Mutational analysis of an antibody Fv directed at a bacterial Holliday junction resolvase

The starting design is an antibody Fv whose heavy chain (HC) and light chain (LC) sit across a helix and neighbouring strands of a bacterial Holliday junction resolvase. All structures and effects on binding are computed estimates, not measurements.

Target: MNKKAKGNRNEYKTMRLLESVGYECFRMAASKGAFDVIAVSPSDVLLIQVKSNRFPSSLEMETIKAFECPINARKLIHVWQDRKRLPVVKEV

Starting design: VH: EVQLVESGGGLVQPGGSLRLSCAASGFTFSDYRMNWVRQAPGKGLEWVGQIGSKSKGGTTHYAESVKGRFTISRDDSKNSLYLQMNSLKTEDTAVYYCARSTRRGNPFAYWGQGTTVTVSS VL: DIVMTQTPLSLSVTPGQPASISCKSSQSFLDLVVKNHINWVLQKPGQSPQRLIYEVSKRASGVPDRFSGSGSGTDFTLKISRVEAEDVGVYYCMQVILDPTFGQGTKLEIK

Predicted starting complex, target first:
């Protein structure tokens, strides 16, 4: 599986995970955004960067940290590791 | 107003096949993930599998106990969920329920009344 | 798979007395940085399952306030402050993350 296909698959895994607990999820269309998935519930919003087998680079982390968002929004990193059913999750 | 009605249960011999249906009404069926859950006589609830909405890829997921033998499908034009059960075993004897996962909020709020499958010689 | 373990498996309660059911998960939900999403489901005799509690502690519509849910991490509890005859049935905890899994069930009876 090439890196682009694995990355897309892991975004859908994040969406399925969050949809299972009541979020409505959308993939970000723009390749230049800080986040890959937005997840909306009645009470909060999650902005998620999805990674395969490693955390974001320091440059990517600074972009995520600098993104301004409403008080009810939370920034998350989902790191999917091969053969794991759940991601490693870090709040930024 | 949300209704889920299962049908297609019956008596079948081991190794046989059976197809269950779940008719949905009272909501936009195409927007929702749908589940099959079963309950063997005198036993607890066991998740069987799930199919996603078409807009979210329509992917299927199965419990290990049924993987390779059961196939979940949906026909959004008929508001219907299906469970094709092949190579049936006596252990598959159960009441089969369909249940709606959420598109947002309230997962598993709605369950059907169930249909009984008996796998016996 | 996340295994859900209920205790007790059977409970016999005098009407008007409290009841408590414990549910433990094999994996901590706090590691996910999302809200814990444990449901409690009641199956009354001869009926299909019905949801009582979602998101650990939120009562489903029409559920009396004598039912309450609590917990975090791996430990979750359903409490009934005063058991009534209509509460008989089998109570299941379930986790809804990805592939849902159920506890073994707790049968509640009136003595």

Numbering is sequential along each chain, and residues without an HC or LC label belong to the target. LC Leu98 and LC His37 rest on the helix, the former at Arg16 and Leu17, the latter at Val21. Around them, salt bridges join LC Asp99 to Arg16 and Arg85, HC Arg33 to Glu19, and HC Arg103 and HC Arg104 to Glu24. Each step mutates the working design, the best so far.

In the first step, HC p.Gly52Arg/LC p.Lys35Pro is predicted to weaken binding. HC Gly52 has no stable contact beforehand, and LC Lys35 only grazes Ser43. The variant cannot be placed reliably, so its contacts offer no explanation.

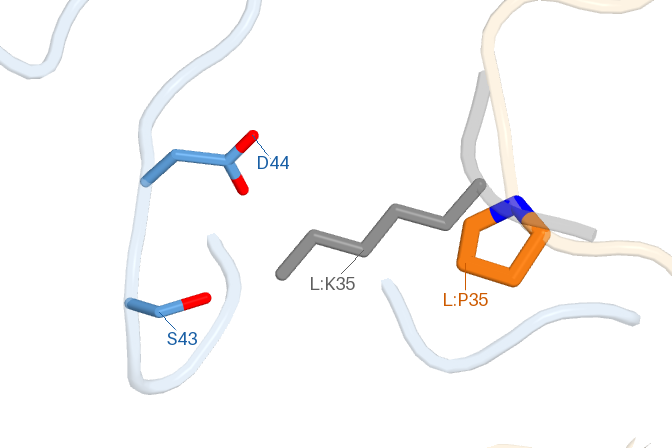
LC p.Lys35Pro near Ser43 and Asp44, with the old side chain gray, the new one orange and target residues blue. Each close-up shows one of several predicted models, with close polar atoms joined by dashes; the text follows the consensus of the predictions, so the two can differ.

Applied to the starting design, HC p.Arg33Leu/LC p.Ile97Gln is predicted to be highly detrimental. No dependable pose emerges. Leucine cannot keep the salt bridge to Glu19, and glutamine brings a polar group near Leu17, Val21 and Leu86; either could be responsible.

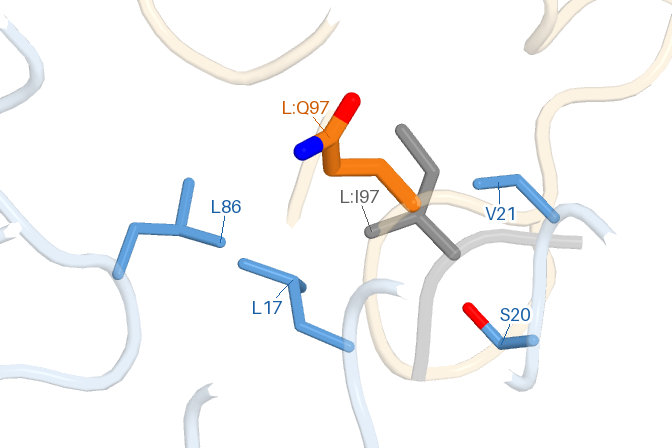
LC p.Ile97Gln with Leu17, Ser20, Val21 and Leu86.

For HC p.Gly58Val/LC p.Val33Lys, the computed result is a gain in binding. In CDR-L1, LC Lys33 keeps the backbone hydrogen bond to Arg74 but lies against Val89 instead of Arg74 and Leu76. Its longer side chain may suit this strand surface, although HC Val58, without a lasting contact, could help indirectly. HC Arg104 gains contact with Tyr23, while HC Arg103 releases Glu24. Both mutations are carried forward.

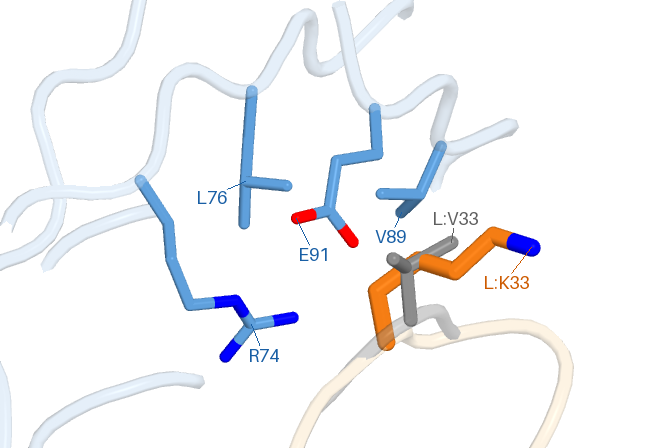
LC p.Val33Lys with Arg74, Leu76, Val89 and Glu91.

The pair HC p.Arg103Leu/LC p.Val34Pro greatly weakens modelled binding. HC position 103 is unengaged before and after. The proline retains Val21 and adds Tyr23, but LC Lys33 leaves Val89, and HC Arg104 stops packing against Tyr23 and Glu24. Proline may distort CDR-L1, or the lost charge may matter near Glu24.

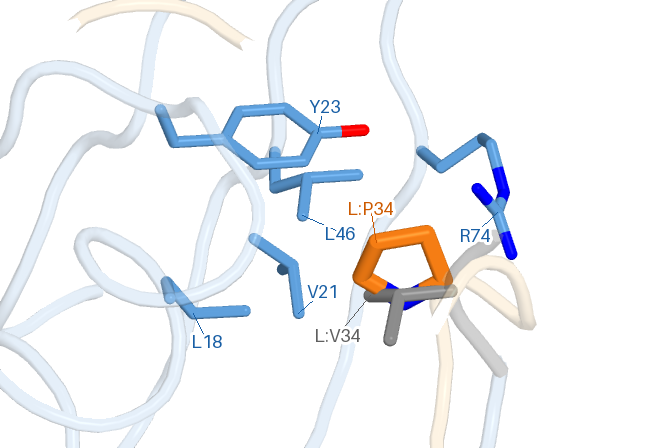
LC p.Val34Pro with Leu18, Val21 and Tyr23.

LC p.Leu32Phe/p.Val34Leu is expected to be neutral for binding. The phenylalanine reaches Leu86, and LC position 34 exchanges Val21 for Leu18. Packing lost by HC Arg104 and LC Ile97 may offset these hydrophobic additions, and neither mutation is kept.

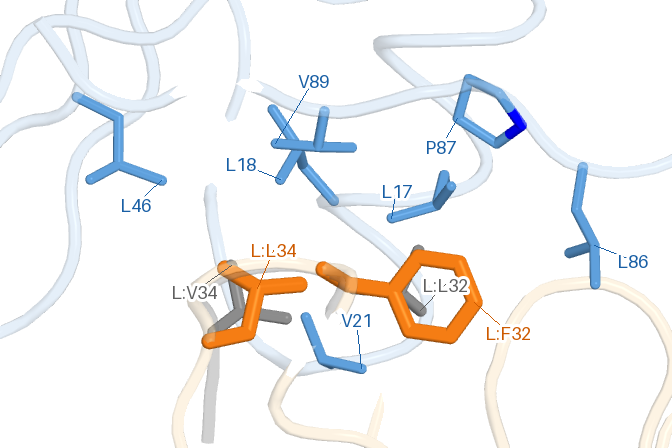
LC p.Leu32Phe/p.Val34Leu with Leu18, Val21 and Leu86.

With LC p.Lys33Asn/p.Val34Ile, predicted binding falls below that of the working design. Asparagine hydrogen-bonds to Arg74 and Glu91 but gives up Val89, while isoleucine stays on Val21. Polar bonds, which compete with water, may be poor compensation for nonpolar contact here.

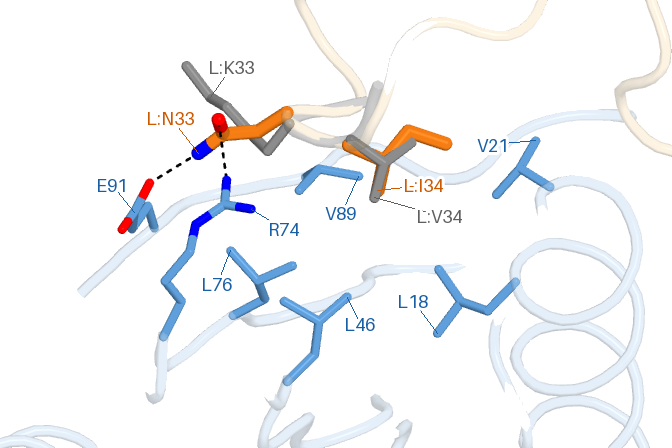
LC p.Lys33Asn/p.Val34Ile with Val21, Arg74, Val89 and Glu91.

Introducing HC p.Gly57Pro/LC p.Lys35Pro strengthens predicted binding. HC Pro57 makes no persistent contact and LC Pro35 merely brushes Val21 and Tyr23, so the prolines may act by stiffening their loops. Elsewhere LC Gln27 meets Leu86 and HC Arg103 regains Glu24, although HC Lys56 loses its bond to the Cys25 backbone. Both prolines join the working design.

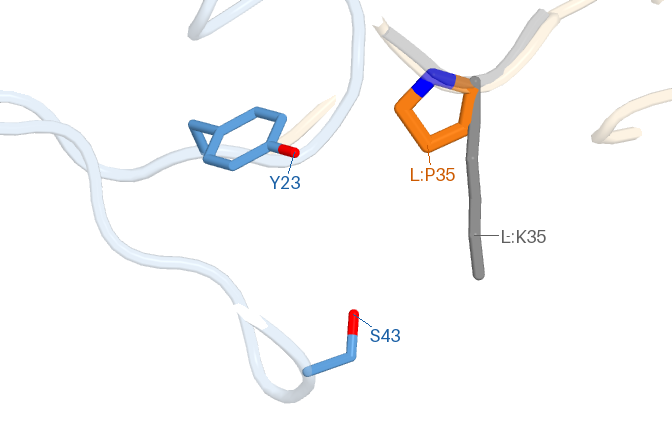
LC p.Lys35Pro with Tyr23 and Ser43.

On this background, HC p.Gly52Arg/p.Pro107Ser/p.Phe108Leu is predicted to be neutral and is not retained. The arginine gives CDR-H2 a salt bridge to Glu19 but also approaches Arg16, so attraction and repulsion may cancel. The two CDR-H3 positions remain unengaged.

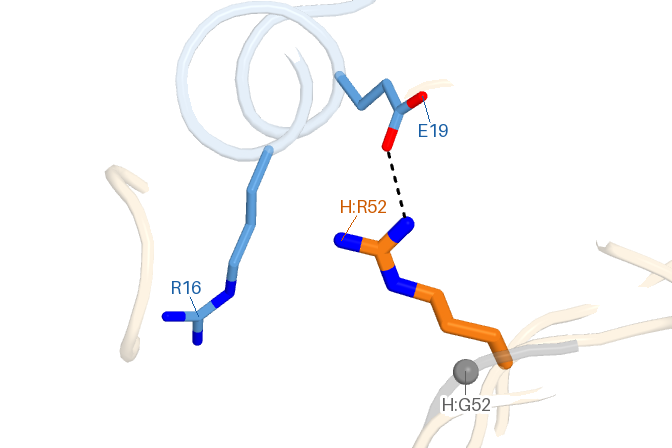
HC p.Gly52Arg with Arg16 and Glu19.

For HC p.Thr102Pro/p.Ala109Glu, the computed result is parity, and the working design stands. Neither position engages the target before or after. HC Arg104 shifts its packing from Gly22 to Val40 and Pro42, apparently without net benefit.

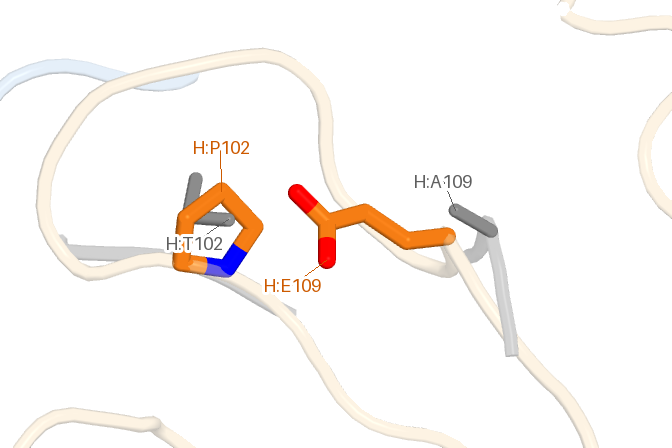
HC p.Thr102Pro/p.Ala109Glu, with the old binder laid onto the new pose and no target residue near enough to draw.

The combination LC p.Leu32Val/p.Ile97Trp/p.Leu98Trp sharply weakens predicted binding. Beforehand, LC Ile97 lies against Val21 and LC Leu98 against Arg16 and Leu17; afterwards, the binder has no trustworthy placement. Two indole rings plausibly overfill the space between CDR-L3 and the helix.

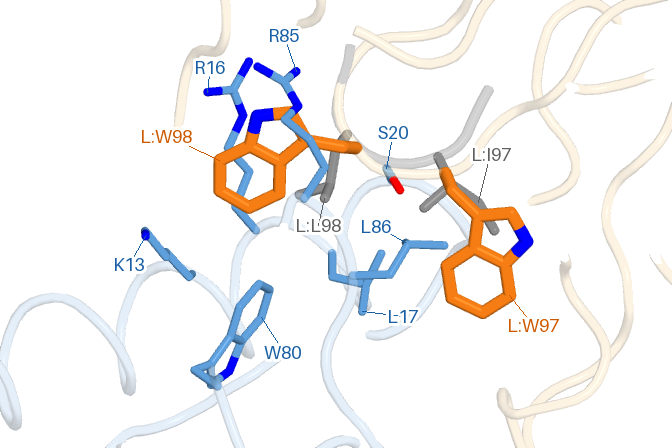
LC p.Ile97Trp/p.Leu98Trp with Arg16, Leu17, Ser20 and Leu86.

HC p.Ser101Gly/p.Phe108Leu is expected to be neutral for binding and is set aside. Neither site holds the target directly. HC Arg33 recovers a salt bridge to Glu19 while HC Arg104 loses one to Glu24, perhaps an even trade.

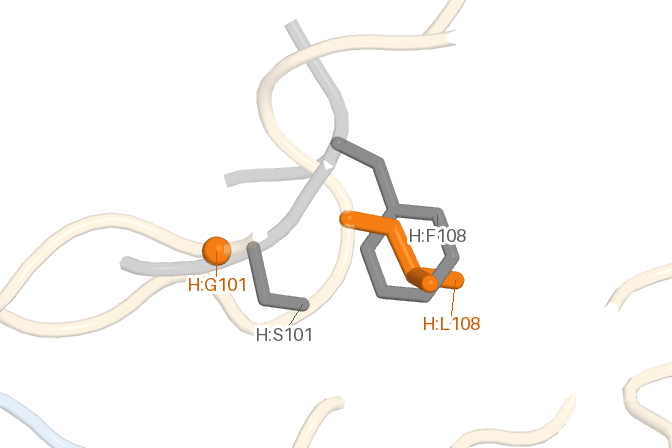
HC p.Ser101Gly/p.Phe108Leu, with no target residue near enough to draw.

For HC p.Arg103Lys/LC p.His37Gln, the modelled result is a loss of binding. Glutamine reproduces the histidine's packing and hydrogen bond at Val21. Lysine, however, does not keep the salt bridge to Glu24, and HC Arg104 loses its own, suggesting that equal charge does not ensure equal geometry.

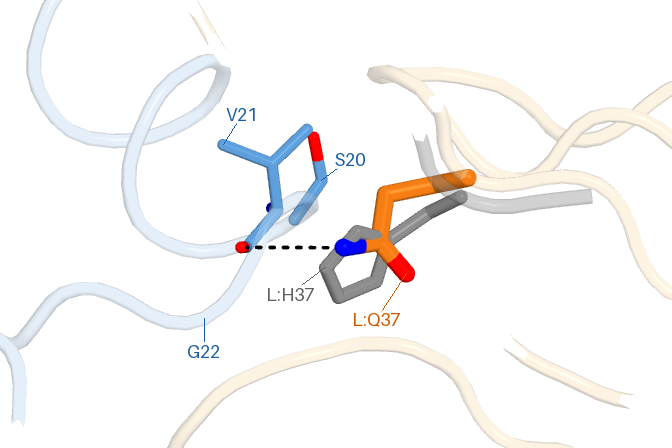
LC p.His37Gln with Ser20, Val21 and Gly22.

In CDR-L3, LC p.Val96Thr/p.Leu98Gln greatly weakens computed binding. Threonine, like valine, only skims Ser20. Glutamine hydrogen-bonds to Arg16 but forfeits the leucine's packing against Arg16 and Leu17 and its backbone bond to Ser20. This site probably needs a hydrophobic side chain, though heavy-chain contacts with Glu19, Gly22 and Glu24 also disappear.

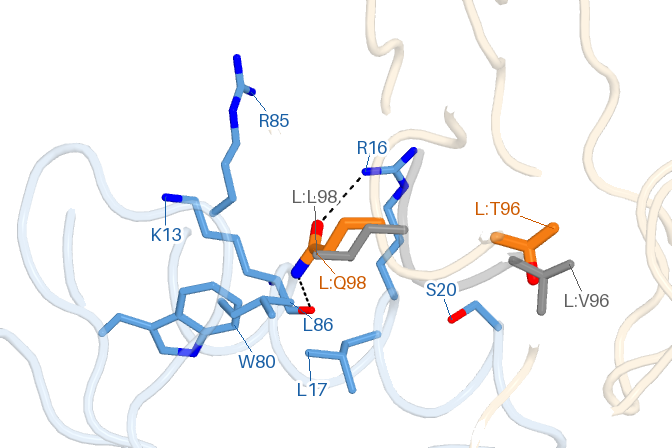
LC p.Val96Thr/p.Leu98Gln with Arg16, Leu17 and Ser20.

Applied to the working design, HC p.Arg33Asn/LC p.Ile97Asp is predicted to be severely detrimental. The pose becomes uncertain. HC Arg33 has only marginal contact by this stage, whereas LC Ile97 rests on Val21. Burying a carboxylate there is a likely cost, although the mutations are not tested apart.

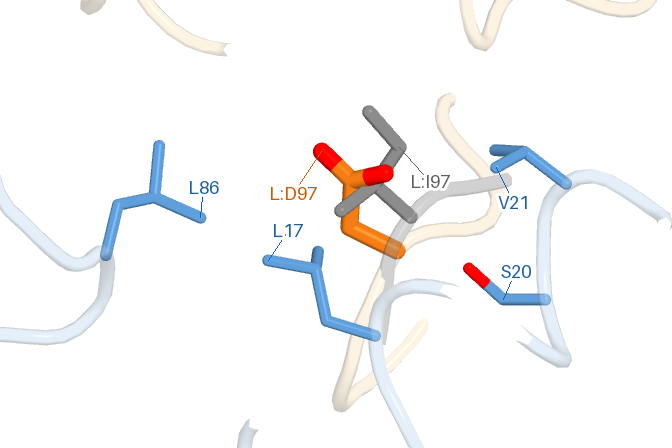
LC p.Ile97Asp with Leu17, Ser20, Val21 and Leu86.

With HC p.Asp31Ser/HC p.Gly52Arg/LC p.Phe29Asp, predicted binding rises above that of the working design. HC Arg52 again forms a salt bridge to Glu19, now without crowding Arg16, while the other two sites have no stable contact before or after. Since the same arginine also appears in a losing and a neutral variant, its value seems to depend on its companions. All three mutations are carried forward.

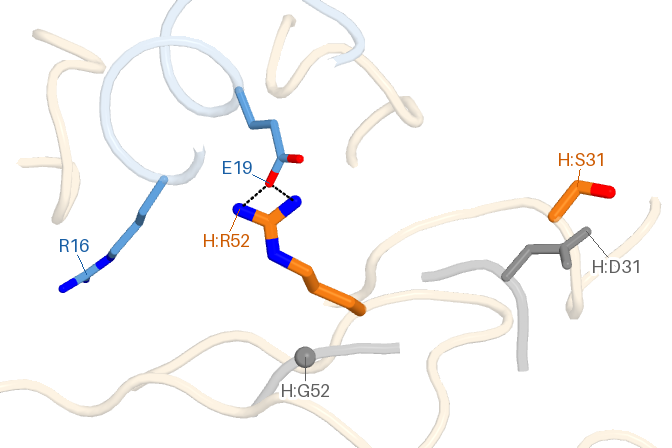
HC p.Asp31Ser/p.Gly52Arg with Arg16 and Glu19.

In CDR-L1, LC p.Gln27Ile/p.Val34Leu greatly weakens modelled binding. Isoleucine largely withdraws from Leu86, and leucine keeps Leu18 and Val21 but swaps Tyr23 for Leu17. HC Arg104 also stops packing against Gly22. The same leucine occurs earlier in a neutral pair, so it cannot simply take the blame.

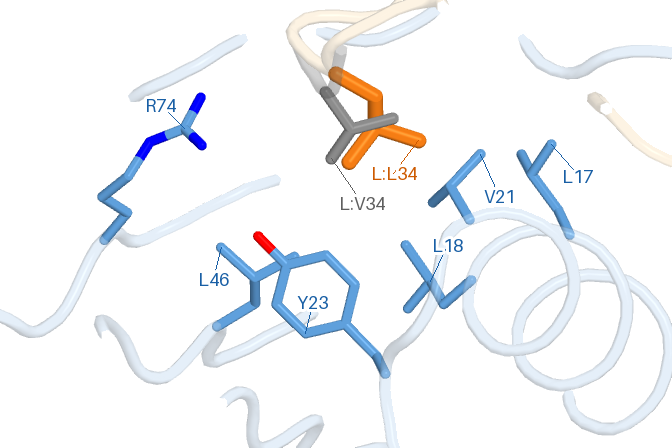
LC p.Val34Leu with Leu17, Leu18, Val21 and Tyr23.

HC p.Arg104Ile/LC p.Leu98Ile is expected to be strongly detrimental to binding. HC Ile104 still touches Gly22 but lacks the arginine's backbone hydrogen bond to it. LC Ile98 retains Leu17 and Ser20 while losing Arg16 and Leu86, perhaps because it branches closer to the backbone. Either change could account for the decline.

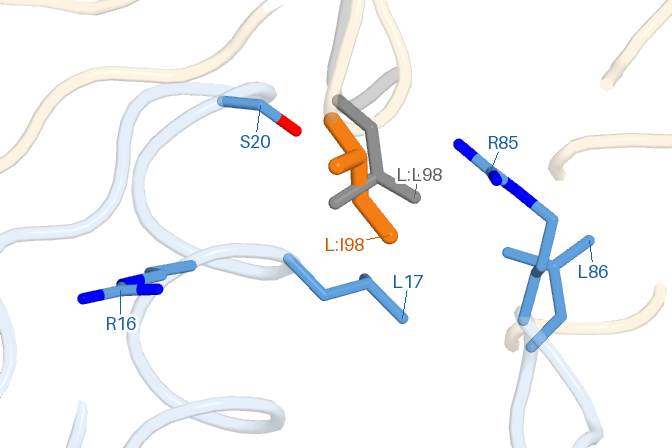
LC p.Leu98Ile with Arg16, Leu17, Ser20 and Leu86.

The best design overall therefore carries HC p.Asp31Ser/p.Gly52Arg/p.Gly57Pro/p.Gly58Val and LC p.Phe29Asp/p.Val33Lys/p.Lys35Pro. It is predicted to bind far better than the starting design, with a confidently modelled interface.

Final design: VH: EVQLVESGGGLVQPGGSLRLSCAASGFTFSSYRMNWVRQAPGKGLEWVGQIRSKSKPVTTHYAESVKGRFTISRDDSKNSLYLQMNSLKTEDTAVYYCARSTRRGNPFAYWGQGTTVTVSS VL: DIVMTQTPLSLSVTPGQPASISCKSSQSDLDLKVPNHINWVLQKPGQSPQRLIYEVSKRASGVPDRFSGSGSGTDFTLKISRVEAEDVGVYYCMQVILDPTFGQGTKLEIK

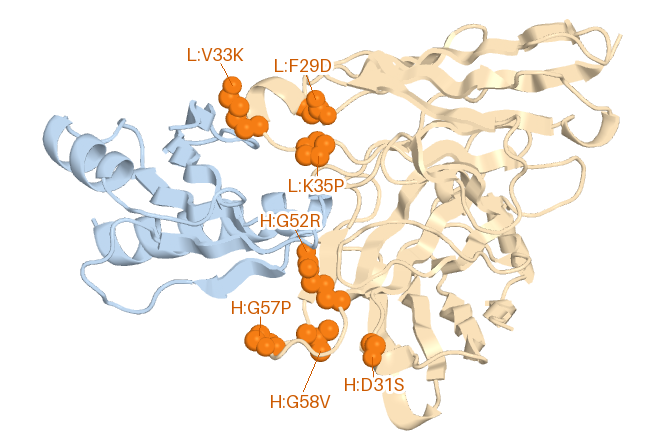
The final complex, with the target pale blue, the binder pale orange and side chains that differ from the start as orange spheres.

The predictions favor a closely fitted hydrophobic centre on the target helix: leucine at LC 98 against Arg16, Leu17 and Leu86, valine at LC 34 against Leu18, Val21 and Tyr23, and aliphatic residues at LC 96 and LC 97. Beside these, LC His37 holds Val21, LC Gln27 meets Leu86, and the long chain of LC Lys33 spans Leu76, Val89 and Glu91.

At the rim they favor complementary polar groups, with HC Arg52 facing Glu19, LC Asp99 facing Arg16 and Arg85, LC Asp1 facing Arg85, HC His61 bonded to Arg16, and the HC Arg104 backbone bonded to Gly22. Proline is accommodated at the peripheral HC 57 and LC 35. Although mutations are only ever tested in combination, the predictions argue against polar or bulky aromatic residues at LC 97 and LC 98, isoleucine at LC 98, reshaping LC Val34, and replacing HC Arg33, HC Arg103 or HC Arg104.